A tryptophan on a strand of the target, a PepSY domain-containing protein from Robiginitomaculaceae, offered its broad indole ring to several side chains of a nanobody. The structures and binding effects described here were all computational predictions, with no experiment behind them.

Target sequence: MKRFMTGLSVASMLFAYSAFAFDNIKIKKSEVPAAALATAEYYAPGVTFFRYAYEDEEGVRVYEFEAIDPDGRHIEVDVLADGALQEIEWEKKMDEVPAGVRASLELKYPDMQVSFIEASIRPDGSFHYEFEGVDADGDFMDVEIVDTDLDVKRVATN

Starting nanobody: QVQLVESGGGLVQAGGSLRLSCAASERTSIIIVMGWFRQAPGKEREFVAAIRLLGDSTDYADSVKGRFTISRDNNKNTISLQMNSLKPEDTAVYYCAALSRISDYTDEEQYDHWGQGTQVTVSS

This is the structural model for those sequences.
């Protein structure tokens, strides 16, 4: 099970360790690399972070900064030790998912019972929607749909 | 660096409609919110509407609620502002703007990128 208290693709690592385990390590603000903190504060200047953590993913440490945005939603900013942004993530409800993404989900995974939705913005400007839930047999599923219809940011890219 | 290009401005009679568009072009950048601001002659620039690009949530200034609709145009890599029931007081230069950080999207000082503006003139 994935929650905002866990990082980026924490579901991939947590999937290996079960749904009840959170694989990130809570740390103090003072233990966060200065470059990573600067990046998180740059992208989220209007919020106060209430949780700092890291997760090691395939030999790469990702620092995770959790806050509540002005609309009352849990957000997470994920940053590498050198200050490179990995992504910014929001928890979403199904009615906040664009119709095209919902249609793709229903087409590709018609029997999925969704219990958690996370949307992210990546440094390349792409939008990703991650859906967690169970299949018809009750087995955990974690699927991702890239929203090509939100690709308004790629006009004139090249 | 994001480039924002507005189009669709012009002259219209009161009670009429116009549709503004804003195309964002960029190689790599994070854009969280896109919005519209307007500036009438001799007045300060004011917030009109904003849309969050993840999840399409929208917000509007009180003066335009129910008359203006901001939306994404998925097939053209643009956002649009549909302006209905136009009044002479809607006359202004309309600016598209983009916000790359999590901050107050009604505050123009928070926006990182601005278009050059498109004139909307509503005659009585």

Numbering ran sequentially along each chain, without an antibody scheme. The tryptophan, target Trp90, met the binder's Ile32 (CDR1), Leu54 (CDR2) and Ile102 (CDR3). Around it, binder Ile30 lay in a largely nonpolar patch, Leu53 rested on target Phe127, and Arg101 lay along target Tyr42, Tyr43 and Pro45. Each mutant was made from, and compared with, the best design so far, called the reference.

## Mutant 1: positions 26 and 103

With p.Glu26Asp and p.Ser103Thr, predicted affinity improved over the starting design. In CDR1, Glu26 had grazed target Val155 and Thr157, whereas the shorter Asp made no lasting contact. In CDR3, Thr103 brushed target Pro70 as well as the Pro45 that serine had reached. Such faint contacts did not explain the gain, and both mutations were carried forward.

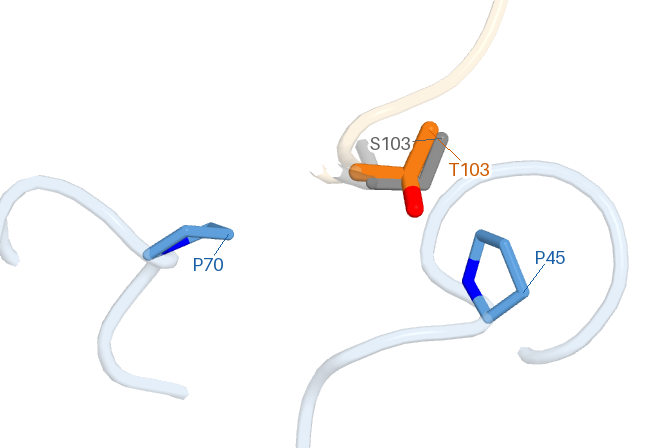
The p.Ser103Thr site near target Pro45 and Pro70, with the old side chain in gray, the new in orange and target residues in blue. These views use one predicted model apiece and draw its polar contacts as dashes; the description keeps to bonds found in a majority of the models.

## Mutant 2: positions 100 and 102

Within the binder, p.Ser100Asp and p.Ile102Leu decreased the computed affinity. Both lay in CDR3. Ser100 had only skimmed target Tyr43, while Asp100 hydrogen-bonded to and packed against target Tyr42. Leu102 kept the backbone bond to Tyr43 and the packing on target Ala44 and Trp90, but lost Asp69 and Ile75. Binder Leu54 also parted from target Ala119 and Tyr129. Moving the side-chain branch point may have spoiled the fit.

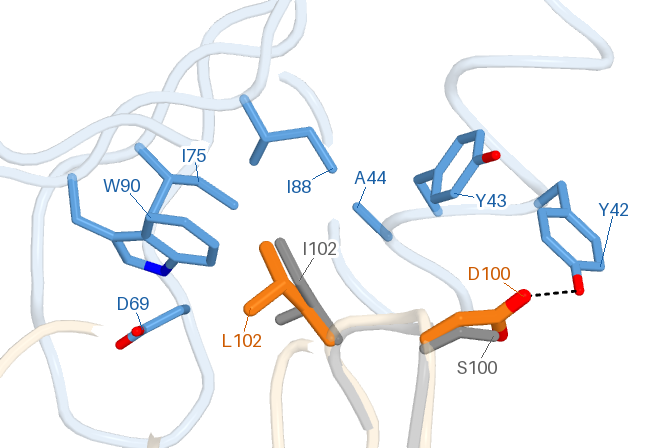
The p.Ser100Asp and p.Ile102Leu sites among target Tyr42, Tyr43, Asp69, Ile75 and Trp90.

## Mutant 3: position 109

Once p.Glu109Asp was in the sequence, predicted affinity was about the same. Neither acid made a steady target contact from this part of CDR3, so shortening the side chain apparently mattered little. Glu109 stayed.

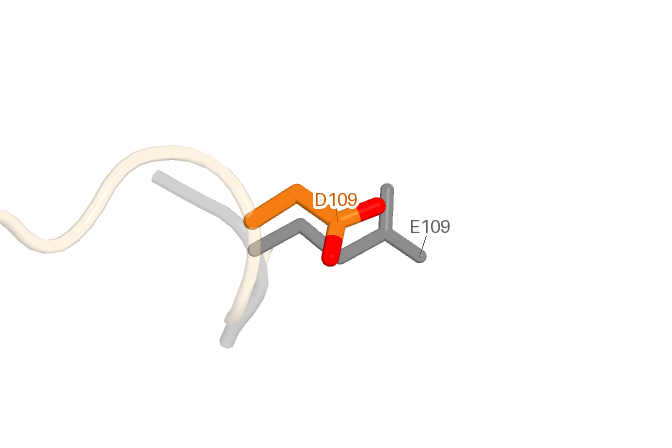
The p.Glu109Asp site, with no target residue close enough to draw.

## Mutant 4: position 100

When p.Ser100Asp alone was introduced into the reference, modelled binding was essentially unchanged. Aspartate again replaced a light touch on target Tyr43 with a hydrogen bond and packing to Tyr42, perhaps gaining no more than it cost to strip water from the carboxylate. It was not kept, and its neutrality pointed to Leu102 as the liability in mutant 2.

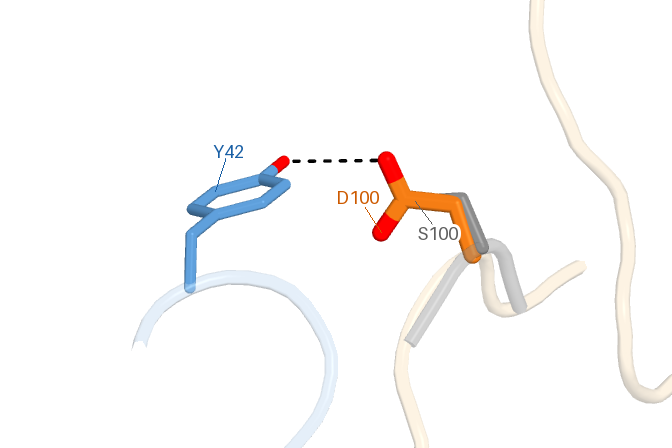
The p.Ser100Asp site beside target Tyr42.

## Mutant 5: positions 30 and 53

The variant with p.Ile30Gly and p.Leu53Tyr showed far poorer predicted binding. Ile30 of CDR1 had packed against target Tyr43, Leu85, Ile121 and Pro123, and Leu53 of CDR2 against Phe127. The mutant could not be placed reliably on the target. Glycine may have emptied a hydrophobic patch, or tyrosine crowded Phe127, but the two effects were inseparable.

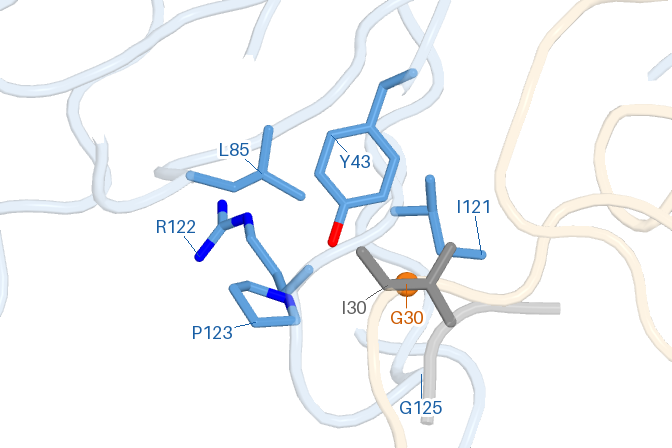
The p.Ile30Gly site among target Tyr43, Leu85, Ile121 and Pro123.

## Mutant 6: position 57

Under p.Ser57Ala, predicted affinity stayed close to that of the reference. This CDR2 position had no persistent target contact with or without its hydroxyl, and the serine was retained.

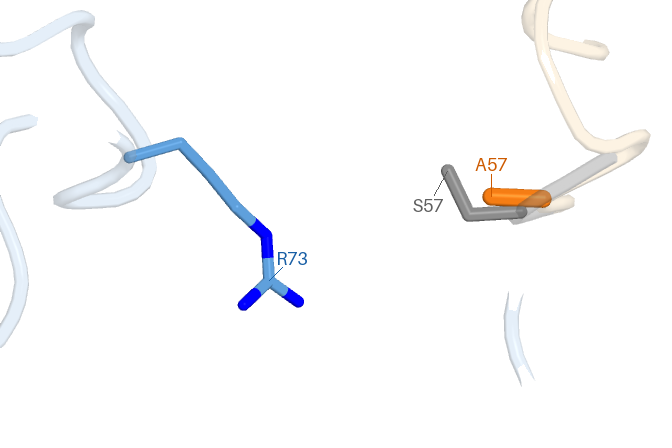
The p.Ser57Ala site near target Arg73.

## Mutant 7: positions 30 and 101

Together, p.Ile30Tyr and p.Arg101Glu sharply decreased the binder's computed affinity. No trustworthy pose emerged, so the new contacts were unknown. Tyrosine may have been too bulky for the patch Ile30 occupied. In CDR3, glutamate shortened and reversed the charge of a side chain that had lain along target Tyr42, Tyr43 and Pro45, and aromatic faces generally suit arginine better than a carboxylate.

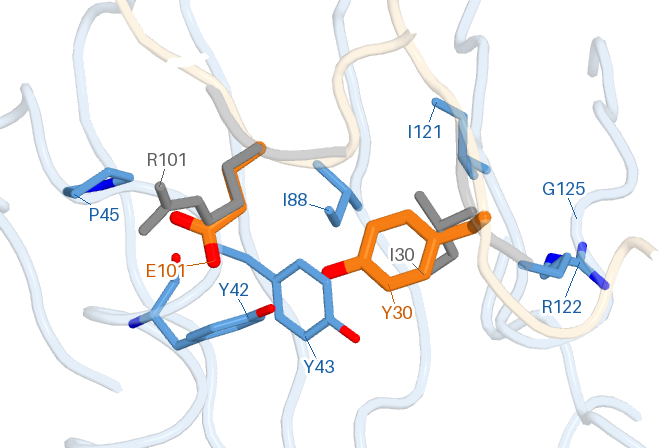
The p.Ile30Tyr and p.Arg101Glu variant laid onto the earlier design's pose, with target Tyr42, Tyr43, Pro45 and Ile121.

## Mutant 8: positions 53 and 102

Once p.Leu53Ile and p.Ile102Leu were in place, predicted affinity was much lower. Ile53 still packed on target Phe127, but neighbouring binder Gly55 lost its backbone hydrogen bond to target Tyr129. Leu102 again gave up target Asp69 and Ile75. The mutations only exchanged isomers, which suggested that shape mattered beyond hydrophobicity.

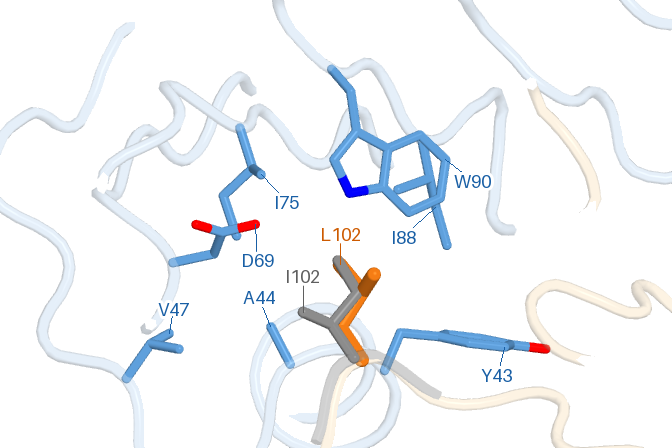
The p.Ile102Leu site among target Tyr43, Ala44, Asp69, Ile75 and Trp90.

## Mutant 9: positions 27 and 30

When p.Arg27His and p.Ile30Ser entered the reference, modelled binding was greatly weakened, and the pose became uncertain. In CDR1, Arg27 had only grazed target Asp124, whereas Ile30 had been well packed. A small polar serine facing target Leu85 and Ile121 was therefore the likelier cause, though it was not tested alone.

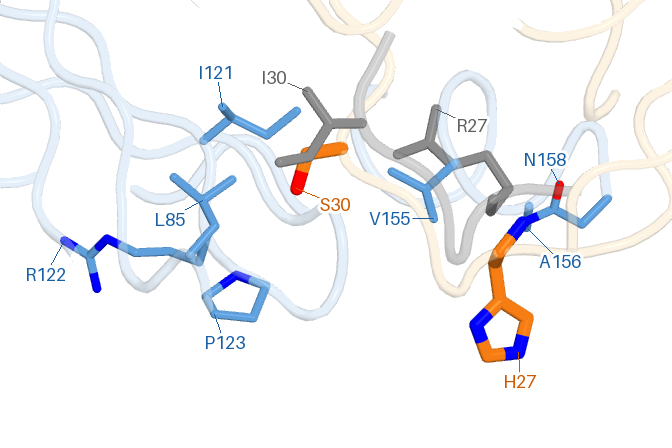
The p.Arg27His and p.Ile30Ser sites, with target Leu85, Ile121, Pro123 and Val155.

## Mutant 10: positions 53 and 103

The variant carrying p.Leu53Met and p.Thr103Ser showed much poorer predicted binding, with no dependable pose. Serine merely restored the starting residue at a position in faint contact with target Pro45 and Pro70. Suspicion fell mainly on the flexible methionine, which may have sat less well than leucine against target Phe127.

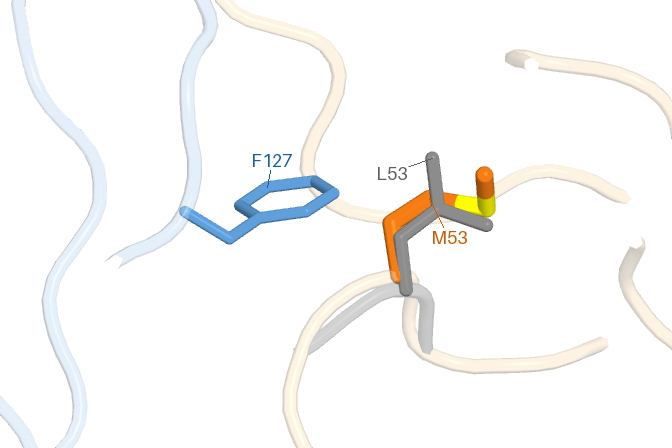
The p.Leu53Met site, laid onto the earlier design's pose beside target Phe127.

## Mutant 11: positions 52 and 103

With p.Arg52Ile and p.Thr103Gly, predicted affinity improved over the reference. Arg52 of CDR2 had formed a salt bridge with target Asp71, while Ile52 packed on Trp90 instead. Gly103 kept only a light touch on target Pro45.

The surrounding interface shifted. Binder Asp56 gained a backbone-to-backbone hydrogen bond with target Glu96, Ser100 bonded to target Tyr42, and Ile102 exchanged target Ala44 for Ile88. Binder Ile32 loosened from Trp90, and Leu54 from Tyr129. Covering the indole may have been worth more than the salt bridge, or glycine may have let CDR3 settle differently. Neither was tested separately, and both mutations were kept.

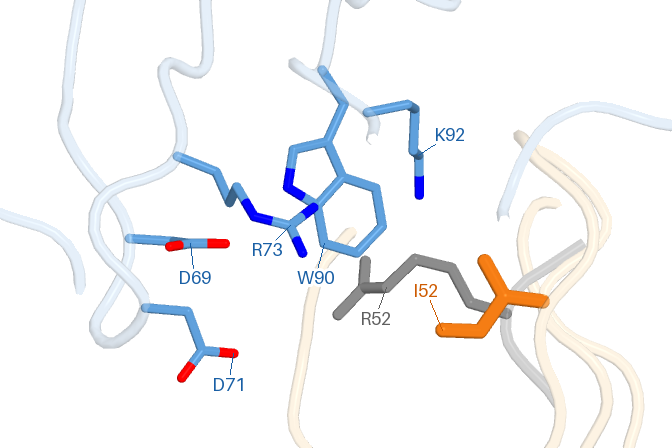
The p.Arg52Ile site with target Asp71, Trp90 and Lys92.

## Mutant 12: position 56

Within the binder, p.Asp56Ile increased the computed affinity. Both residues made the backbone bond from CDR2 to target Glu96 and packed on target Pro98. In the framework, Arg72 took over from Lys76 the salt bridge to target Asp147. Isoleucine plausibly suited the nonpolar proline ring better and removed a negative charge near Glu96. This mutant became the reference.

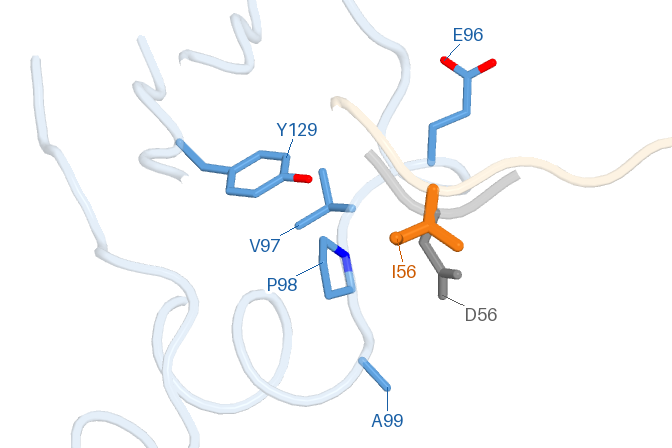
The p.Asp56Ile site beside target Glu96, Pro98 and Tyr129.

## Mutant 13: position 32

Once p.Ile32Leu was in the sequence, predicted affinity was lower. Ile32 of CDR1 had by then only brushed target Ile88 and Trp90, and leucine packed on target Ile121 instead. However, binder Ile30 lost target Tyr43, and Ser100 lost its bond to target Tyr42. The new contact seemed to come at the expense of its neighbours' positioning.

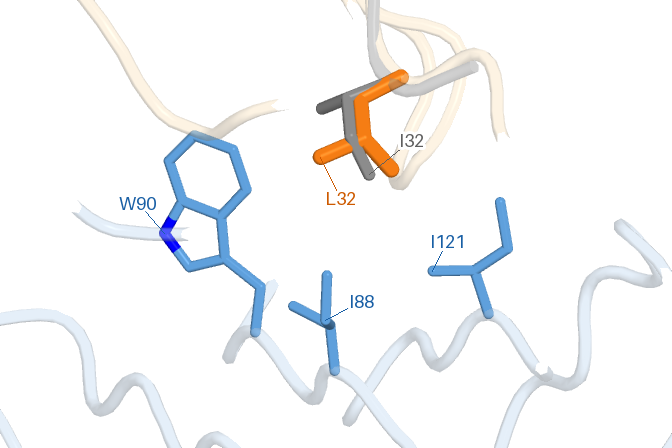
The p.Ile32Leu site with target Ile88, Trp90 and Ile121.

## Mutant 14: positions 29 and 100

When p.Ser29Val and p.Ser100Asp were introduced, modelled binding was left much as before. In CDR1, valine grazed target Gly125 just as serine had. Asp100 kept the hydrogen bond to target Tyr42 and added packing, and binder Arg101 also bonded to that tyrosine. The extra contacts brought no predicted benefit, and neither mutation was adopted.

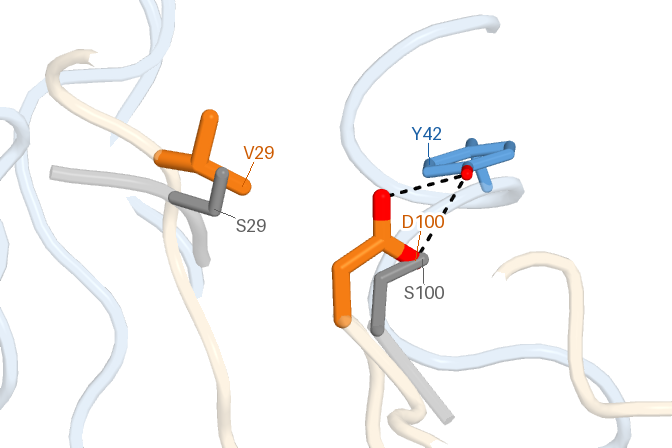
The p.Ser29Val and p.Ser100Asp sites, with target Tyr42.

## Mutant 15: positions 56 and 100

The variant with p.Ile56Pro and p.Ser100Gln showed far poorer predicted binding. Pro56 still packed on target Pro98 but lost the backbone bond to Glu96, as might be expected of a rigid residue without an amide hydrogen. The longer Gln100 only skimmed target Tyr42 and Tyr43, forfeiting serine's hydrogen bond. Either loss could have been responsible, and binder Ile102 regaining target Ala44 did not compensate.

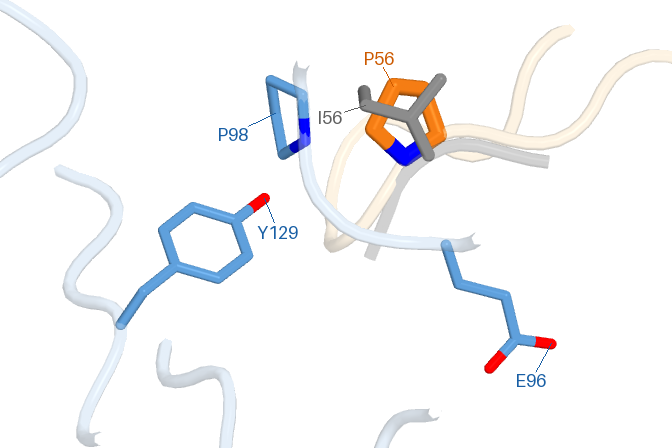
The p.Ile56Pro site beside target Glu96, Pro98 and Tyr129.

## Mutant 16: positions 56 and 112

With p.Ile56Leu and p.Asp112Ile, predicted affinity fell far below that of the reference. Leu56 preserved the contacts with target Glu96 and Pro98. In CDR3, Ile112 could not replace the hydrogen bond from Asp112 to target Tyr42, and binder Ser100 lost its bond to the same residue. This made position 112 the more probable cause, without clearing the leucine.

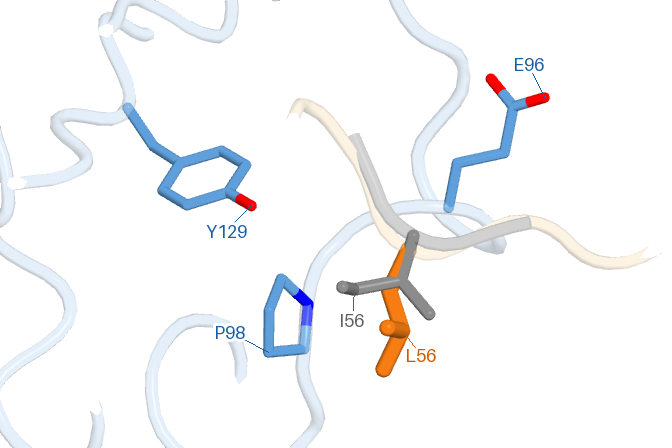
The p.Ile56Leu site beside target Glu96, Pro98 and Tyr129.

## Mutant 17: positions 32 and 53

Together, p.Ile32Tyr and p.Leu53Met greatly decreased the binder's computed affinity, leaving no credible pose. Tyrosine may have overfilled the space near target Ile88 and Trp90 that Ile32 had lightly touched. Methionine again displaced the leucine on target Phe127, so the blame could not be divided.

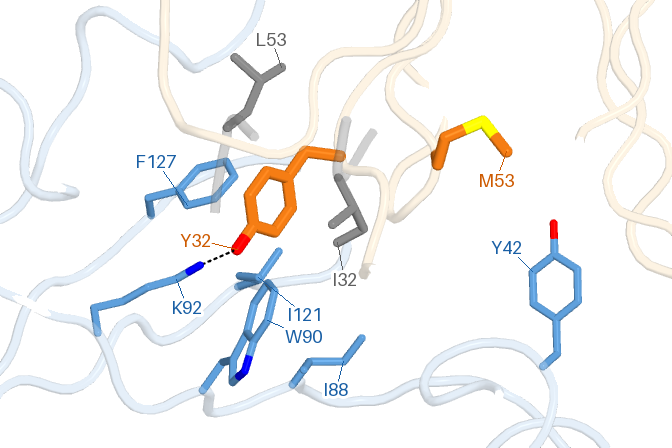
The p.Ile32Tyr and p.Leu53Met sites with target Ile88, Trp90, Ile121 and Phe127.

## The resulting complex

The best design was mutant 12, which differed from the start by p.Glu26Asp, p.Arg52Ile, p.Asp56Ile and p.Ser103Gly. It was predicted to bind far better than the starting nanobody, through a confidently modelled interface.

Final nanobody: QVQLVESGGGLVQAGGSLRLSCAASDRTSIIIVMGWFRQAPGKEREFVAAIILLGISTDYADSVKGRFTISRDNNKNTISLQMNSLKPEDTAVYYCAALSRIGDYTDEEQYDHWGQGTQVTVSS

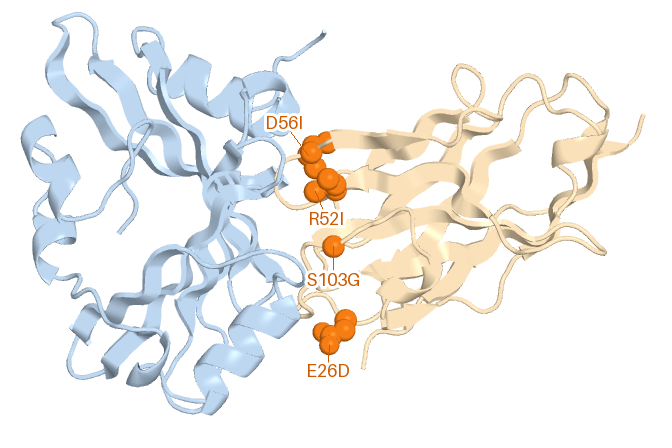
The whole final complex, with the target in pale blue, the binder in pale orange and side chains that differ from the start as orange spheres.

## What the target asked of a binder

The predictions favored branched aliphatic side chains against the target's nonpolar surface. Binder Ile52, Leu54 and Ile102 covered target Trp90, with Ile102 also reaching Ile75. Binder Ile30 filled the patch around target Leu85 and Ile121, Leu53 met Phe127, and Ile56 met Pro98. Shape appeared critical: leucine was disfavored at 32 and probably at 102, and every mutant that replaced Ile30 or Leu53 fared much worse, although each carried a second mutation.

Backbone hydrogen bonds tied binder Leu54, Gly55, Ile56 and Ile102 to target Lys92, Tyr129, Glu96 and Tyr43, respectively, which argued against proline at 56. At target Tyr42, the predictions favored short polar partners, Ser or Asp at binder position 100 and Asp at 112, with Arg101 lying alongside. Glutamine at 100, glutamate at 101 and isoleucine at 112 each appeared only in double mutants with much weaker predicted binding, and were best avoided. Conservative mutations at 57 and 109, which made no steady target contact, offered nothing.